Q: The target is mRNA interferase: MAAKYAPERGDIVWLTFDPQAGHEQAGRRPALVLSPKAYNAKTSLALICPITSQTKGYPFEVALPNGHVNGVILADQVRNLDWTARRAEKISSVSDEVLSEVLAKLSALM

The starting minibinder is: GAVRRALRRVRRLIQEGEELYERGDERSFALLARAFARAQGVTRRVLARYDLDPQARELYEELLEYIEGMLRIAREAAAAARQ

A: All structures and binding effects discussed here are computed rather than measured.

Q: The first step mutates the binder with p.Val10Leu/p.Tyr66Ala. What happens?

A: Val10, in helix 1, grazes target Met110, while Tyr66, in helix 3, rests against target Ser35, Pro36, Tyr39 and Leu47. The pair is predicted to be severely damaging. No reliable bound arrangement emerges. Losing the large ring is a plausible cause, though this step cannot separate the mutations.

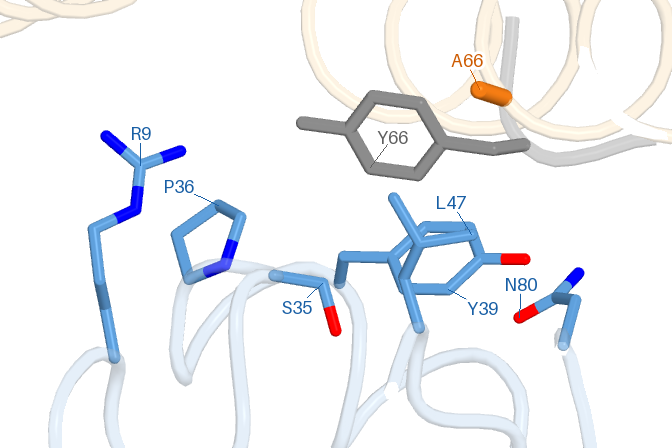
Binder p.Tyr66Ala, overlaid on the earlier pose near target Ser35, Pro36, Tyr39 and Leu47, with the old side chain gray, the new one orange and target residues blue. Only one of the repeated predictions is pictured each time, with dashes for its possible hydrogen bonds; a bond that most other predictions lack is treated as absent in the text.

Q: What about p.Tyr66Val alone?

A: With valine replacing the ring on that same patch, predicted binding is far weaker than for the start. The binder again cannot be placed with confidence. Valine is hydrophobic, but probably too short to cover the surface that tyrosine spans.

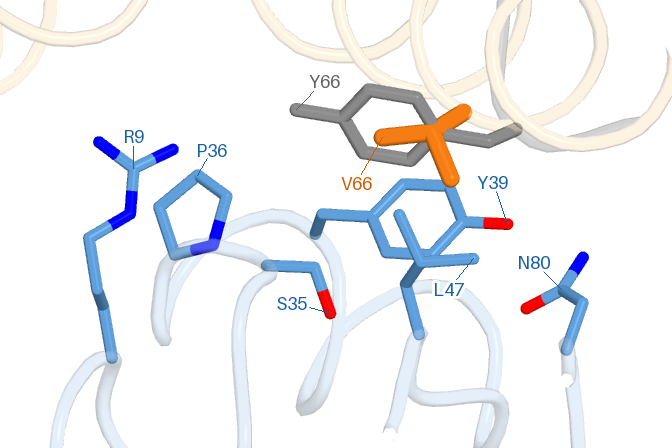
Binder p.Tyr66Val beside target Ser35, Pro36, Tyr39 and Leu47.

Q: How does p.Arg45Glu/p.Asp53Ser fare?

A: Neither Arg45, in binder helix 2, nor Asp53, in a loop, keeps contact with the target. The pair is predicted to be tolerated, with no real gain, so the start remains the working design. The new residues also stay out of the interface, and binder Leu63 slips off target Leu47 at no apparent cost.

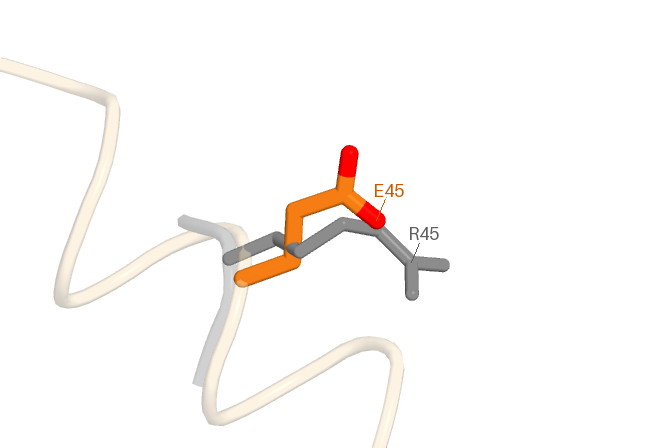
Binder p.Arg45Glu, with no target residue near enough to draw.

Q: What does p.Tyr60Phe do?

A: Tyr60, in binder helix 3, lies against target Met110. The variant is predicted to bind more tightly and becomes the working design. Phe60 only brushes that methionine, but binder Arg11, Ile14 and Glu18 gain contacts with target Ala104, Leu103 and Pro36, respectively. Removing the hydroxyl may suit the nonpolar surroundings and let helix 1 settle differently.

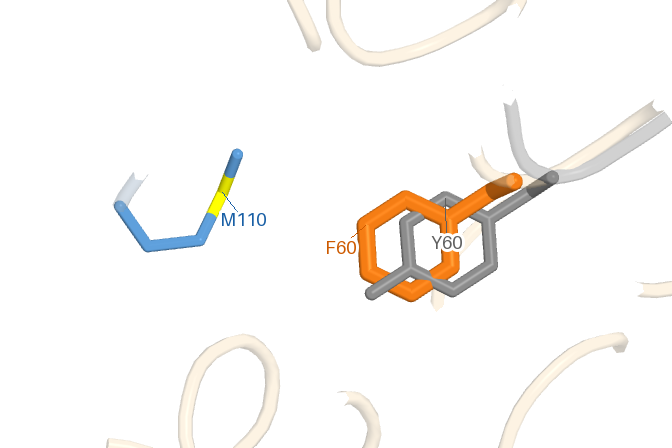
Binder p.Tyr60Phe next to target Met110.

Q: And p.Gln15Glu on that background?

A: Gln15, in binder helix 1, hydrogen-bonds to target Ser100 and touches target Leu103. Predicted binding is weaker, so glutamine stays. Glu15 has no lasting partner, and binder Arg11 and Ile14 lose contacts, although binder Arg4 reaches target Met110. Glutamate adds a charge and cannot donate a hydrogen bond as the amide can, either of which could explain the loss.

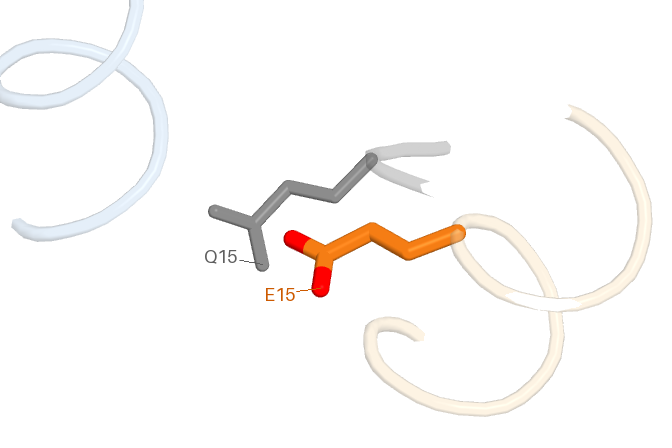
Binder p.Gln15Glu, with the old binder overlaid on the new pose and no target residue within drawing range.

Q: What comes of p.Tyr66His?

A: This puts a different ring where binder Tyr66 meets target Ser35, Pro36, Tyr39 and Leu47. It is predicted to be highly damaging. As with alanine and valine, the complex has no dependable pose. Histidine is smaller and more polar than tyrosine, which suggests that the patch needs a broad hydrophobic face.

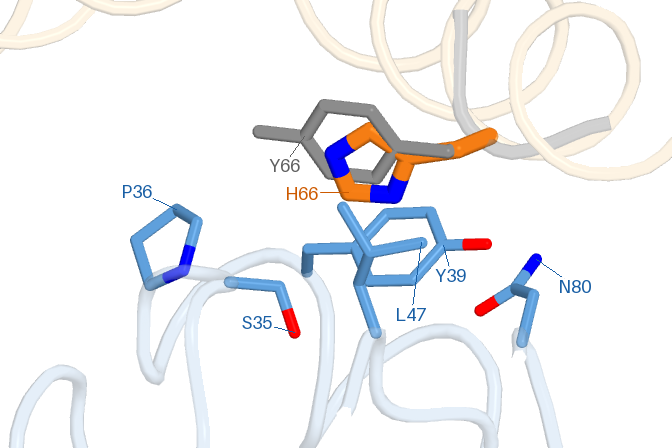
Binder p.Tyr66His, overlaid on the earlier pose by target Ser35, Pro36, Tyr39 and Leu47.

Q: How about p.Glu62Val/p.Ala77Asp?

A: Both sit in binder helix 3. Glu62 leans on target Arg79 and hydrogen-bonds to the backbone of target Asn80, while Ala77 has no regular partner. The pair is predicted to be advantageous and joins the working design. Val62 meets target Leu47, and Asp77 forms a salt bridge with target Lys42. Elsewhere, binder Arg4 gains target Met110, while binder Arg11 and Ile14 give up some contacts. The benefit could come from nonpolar packing, charge pairing or both.

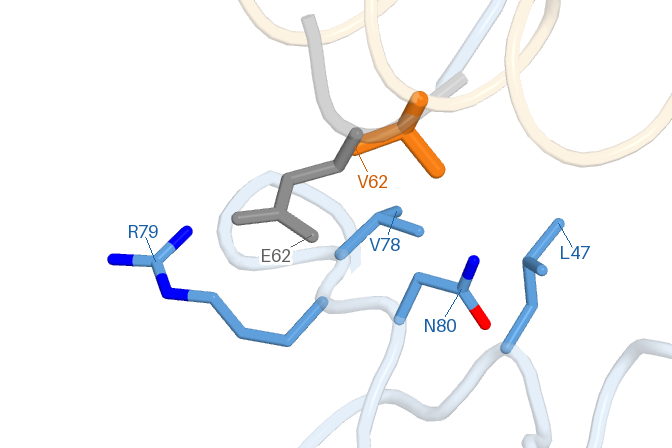
Binder p.Glu62Val among target Leu47, Val78, Arg79 and Asn80.

Q: What is the effect of p.Tyr21Leu?

A: Tyr21, in binder helix 1, touches target Ala38. Predicted binding is about the same, and tyrosine is retained. Leucine reaches the same alanine, so this contact seems not to require a ring. Binder Val62 loses touch with target Leu47.

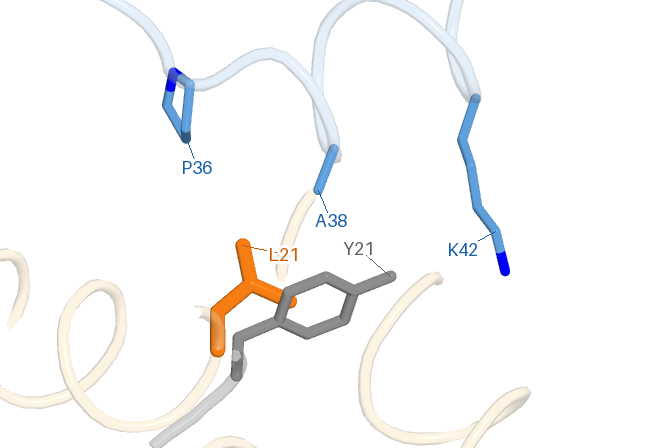
Binder p.Tyr21Leu near target Pro36, Ala38 and Lys42.

Q: And p.Gly24Asp/p.Ala37Glu?

A: Gly24, in a binder loop, and Ala37, in helix 2, make no sustained contact with the target. The mutations are predicted to be tolerated but are not carried forward. Neither new carboxylate finds a target partner, which probably explains the indifference. Binder Val62 again parts from target Leu47.

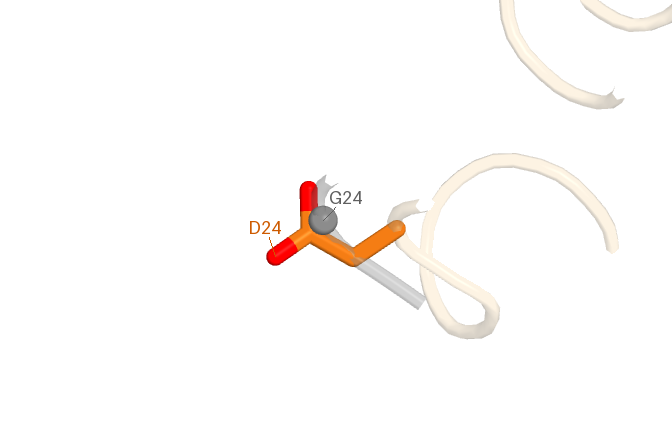
Binder p.Gly24Asp, with no target residue close enough to show.

Q: What happens with p.Arg11Leu?

A: Arg11, in binder helix 1, hydrogen-bonds to target Ser107. Predicted binding is stronger, and the working design takes the mutation. Leu11 nestles against target Leu106 and Ser107, while binder Arg8 now hydrogen-bonds to that serine's backbone. Binder Val3, Leu7 and Val62 lose some packing. Leucine likely suits this partly nonpolar stretch of target helix, with the nearby arginine taking over the polar role.

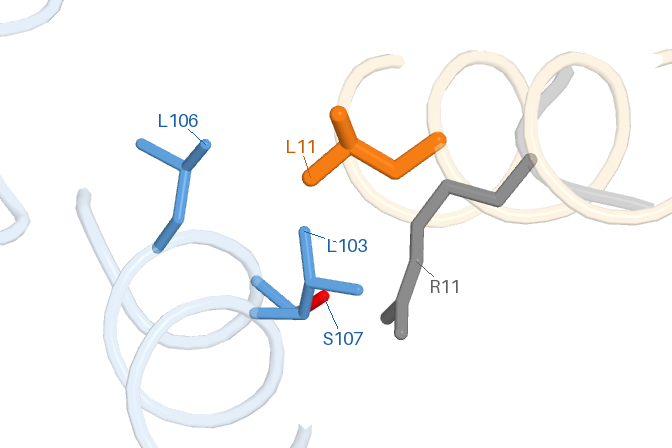
Binder p.Arg11Leu facing target Leu103, Leu106 and Ser107.

Q: How does p.Ile73Trp compare with that design?

A: Ile73, in binder helix 3, sits against target Tyr39 and Lys42. The variant is predicted to bind far more weakly. Trp73 keeps the lysine contact but loses the tyrosine, perhaps because the bulky indole cannot fit where isoleucine does.

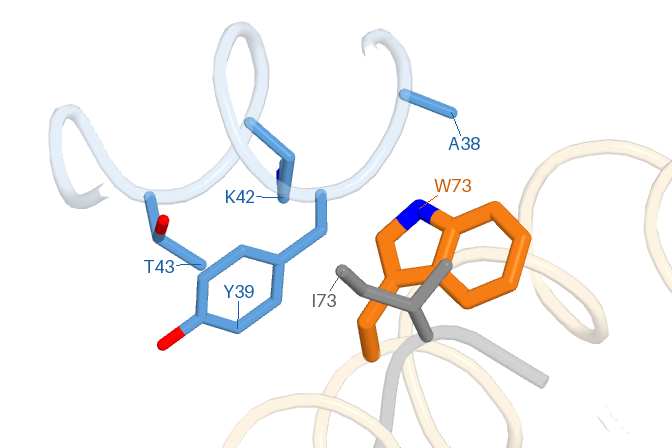
Binder p.Ile73Trp with target Ala38, Tyr39, Lys42 and Thr43.

Q: What about p.Arg4Ile/p.Glu65Phe?

A: Arg4, in binder helix 1, lies along target Met110 and hydrogen-bonds to its backbone. Glu65, in helix 3, hydrogen-bonds to target Asn80. Together the mutations are predicted to be strongly damaging. Ile4 still touches the methionine, Phe65 contacts target Leu45 and Asn80, and binder Glu18 gains target Pro36. However, the old residues' hydrogen bonds vanish, as does the one from binder Arg8 to target Ser107. The added packing apparently cannot replace them, but neither mutation can be blamed individually.

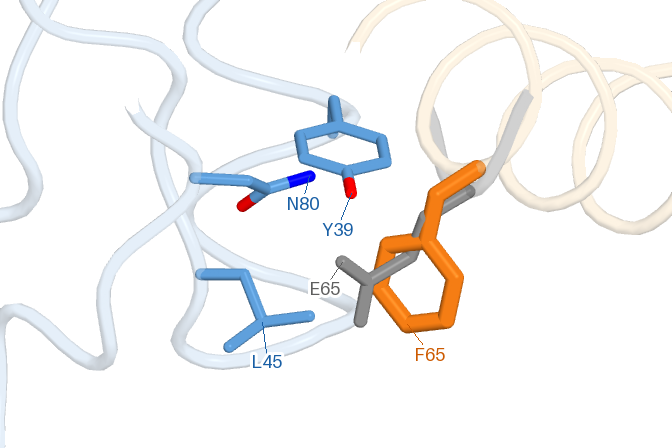
Binder p.Glu65Phe beside target Tyr39, Leu45 and Asn80.

Q: And p.Ile73Ser?

A: Here a small polar residue replaces the binder isoleucine next to target Tyr39 and Lys42. Predicted binding is much weaker. Ser73 retains only the lysine contact, although binder Met70 picks up target Pro36. Since both a larger and a smaller side chain lose target Tyr39, isoleucine's fit against that ring probably matters.

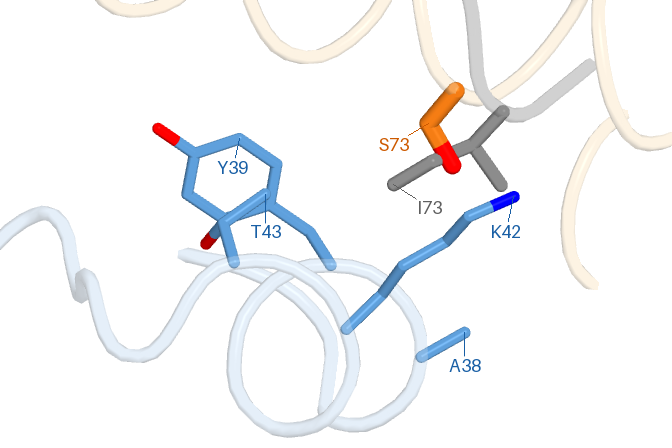
Binder p.Ile73Ser near target Ala38, Tyr39, Lys42 and Thr43.

Q: What does p.Val42Ile/p.Glu58Ser change?

A: Val42, in binder helix 2, and Glu58, in helix 3, have no persistent target contacts. Predicted binding is essentially unchanged, so the working design stands. Neither replacement engages the target, suggesting that these side chains contribute little to the interface.

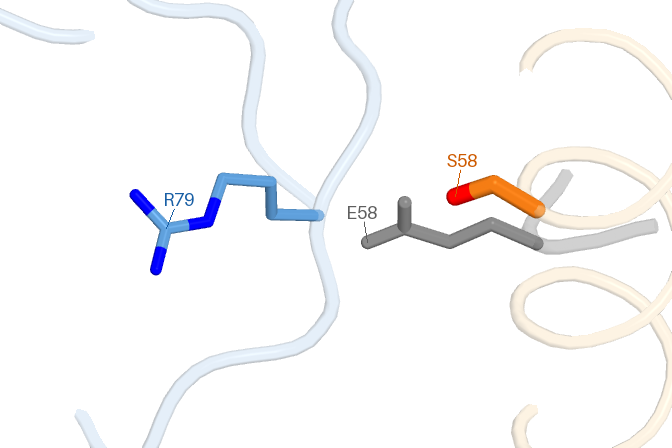
Binder p.Glu58Ser with target Arg79.

Q: How does p.Glu65Gln turn out?

A: Binder Glu65 is the hydrogen-bond partner of target Asn80. The mutation is predicted to be tolerated, without an advantage, and glutamate stays. Gln65 preserves the bond, so the negative charge appears dispensable.

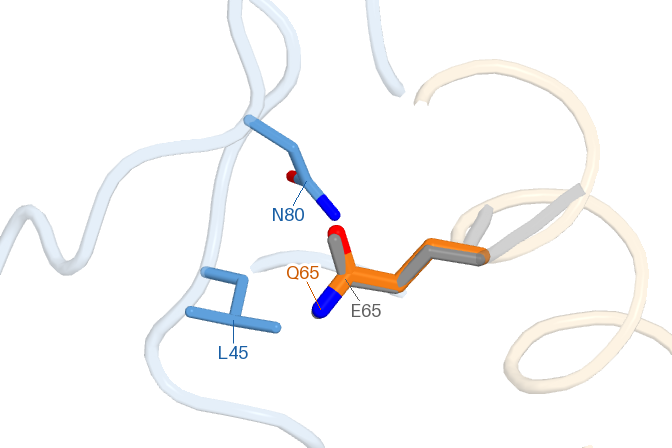
Binder p.Glu65Gln next to target Leu45 and Asn80.

Q: And p.Ala56Ser?

A: Ala56, in binder helix 3, touches target Met110. The variant is predicted to bind about as tightly as the working design and is not adopted. Serine keeps the contact, presumably because it is nearly as small as alanine.

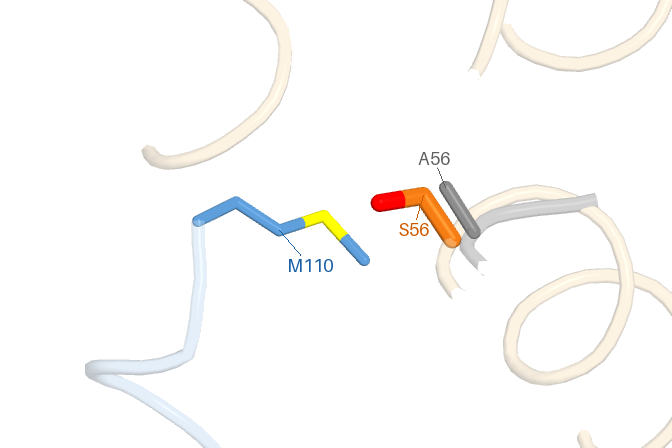
Binder p.Ala56Ser beside target Met110.

Q: Which design ranks highest overall?

A: The one carrying p.Arg11Leu/p.Tyr60Phe/p.Glu62Val/p.Ala77Asp. It is predicted to bind far more tightly than the start, with a confidently modelled interface.

Its sequence is: GAVRRALRRVLRLIQEGEELYERGDERSFALLARAFARAQGVTRRVLARYDLDPQARELFEVLLEYIEGMLRIAREDAAAARQ

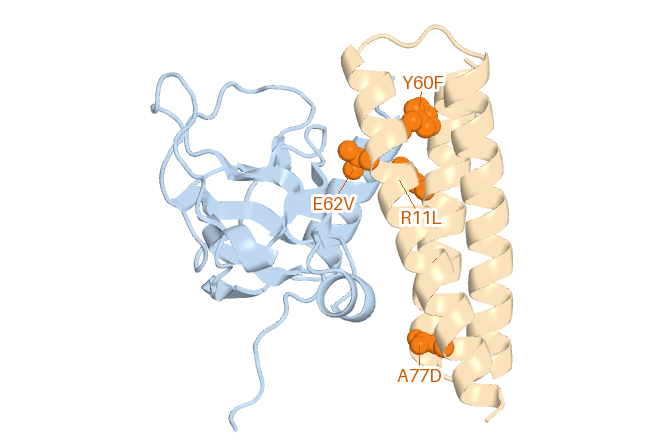
The whole final complex, with the target pale blue, the binder pale orange and side chains that differ from the start as orange spheres.

Q: What does this target want from a binder?

A: The predictions favor well-fitted hydrophobic side chains on binder helices 1 and 3. The clearest preferences are Tyr66, spread over target Ser35, Pro36, Tyr39 and Leu47, and Ile73 against target Tyr39. They also favor binder Leu11 by target Leu106 and binder Phe60 by target Met110. Binder Val62, which ends up against target Val78 and Arg79, and binder Asp77, opposite target Lys42, are supported only as a pair.

Polar contacts accompany this packing. Binder Arg4 and Arg8 hydrogen-bond to the target's backbone, binder Glu18 pairs with target Arg9, and either glutamate or glutamine at binder position 65 serves target Asn80.

On the binder, the predictions argue against shrinking Tyr66, putting tryptophan or serine at 73, placing glutamate at 15, or making 4 and 65 hydrophobic together. Leucine at 21, serine at 56 and the mutations tried outside the interface make little predicted difference.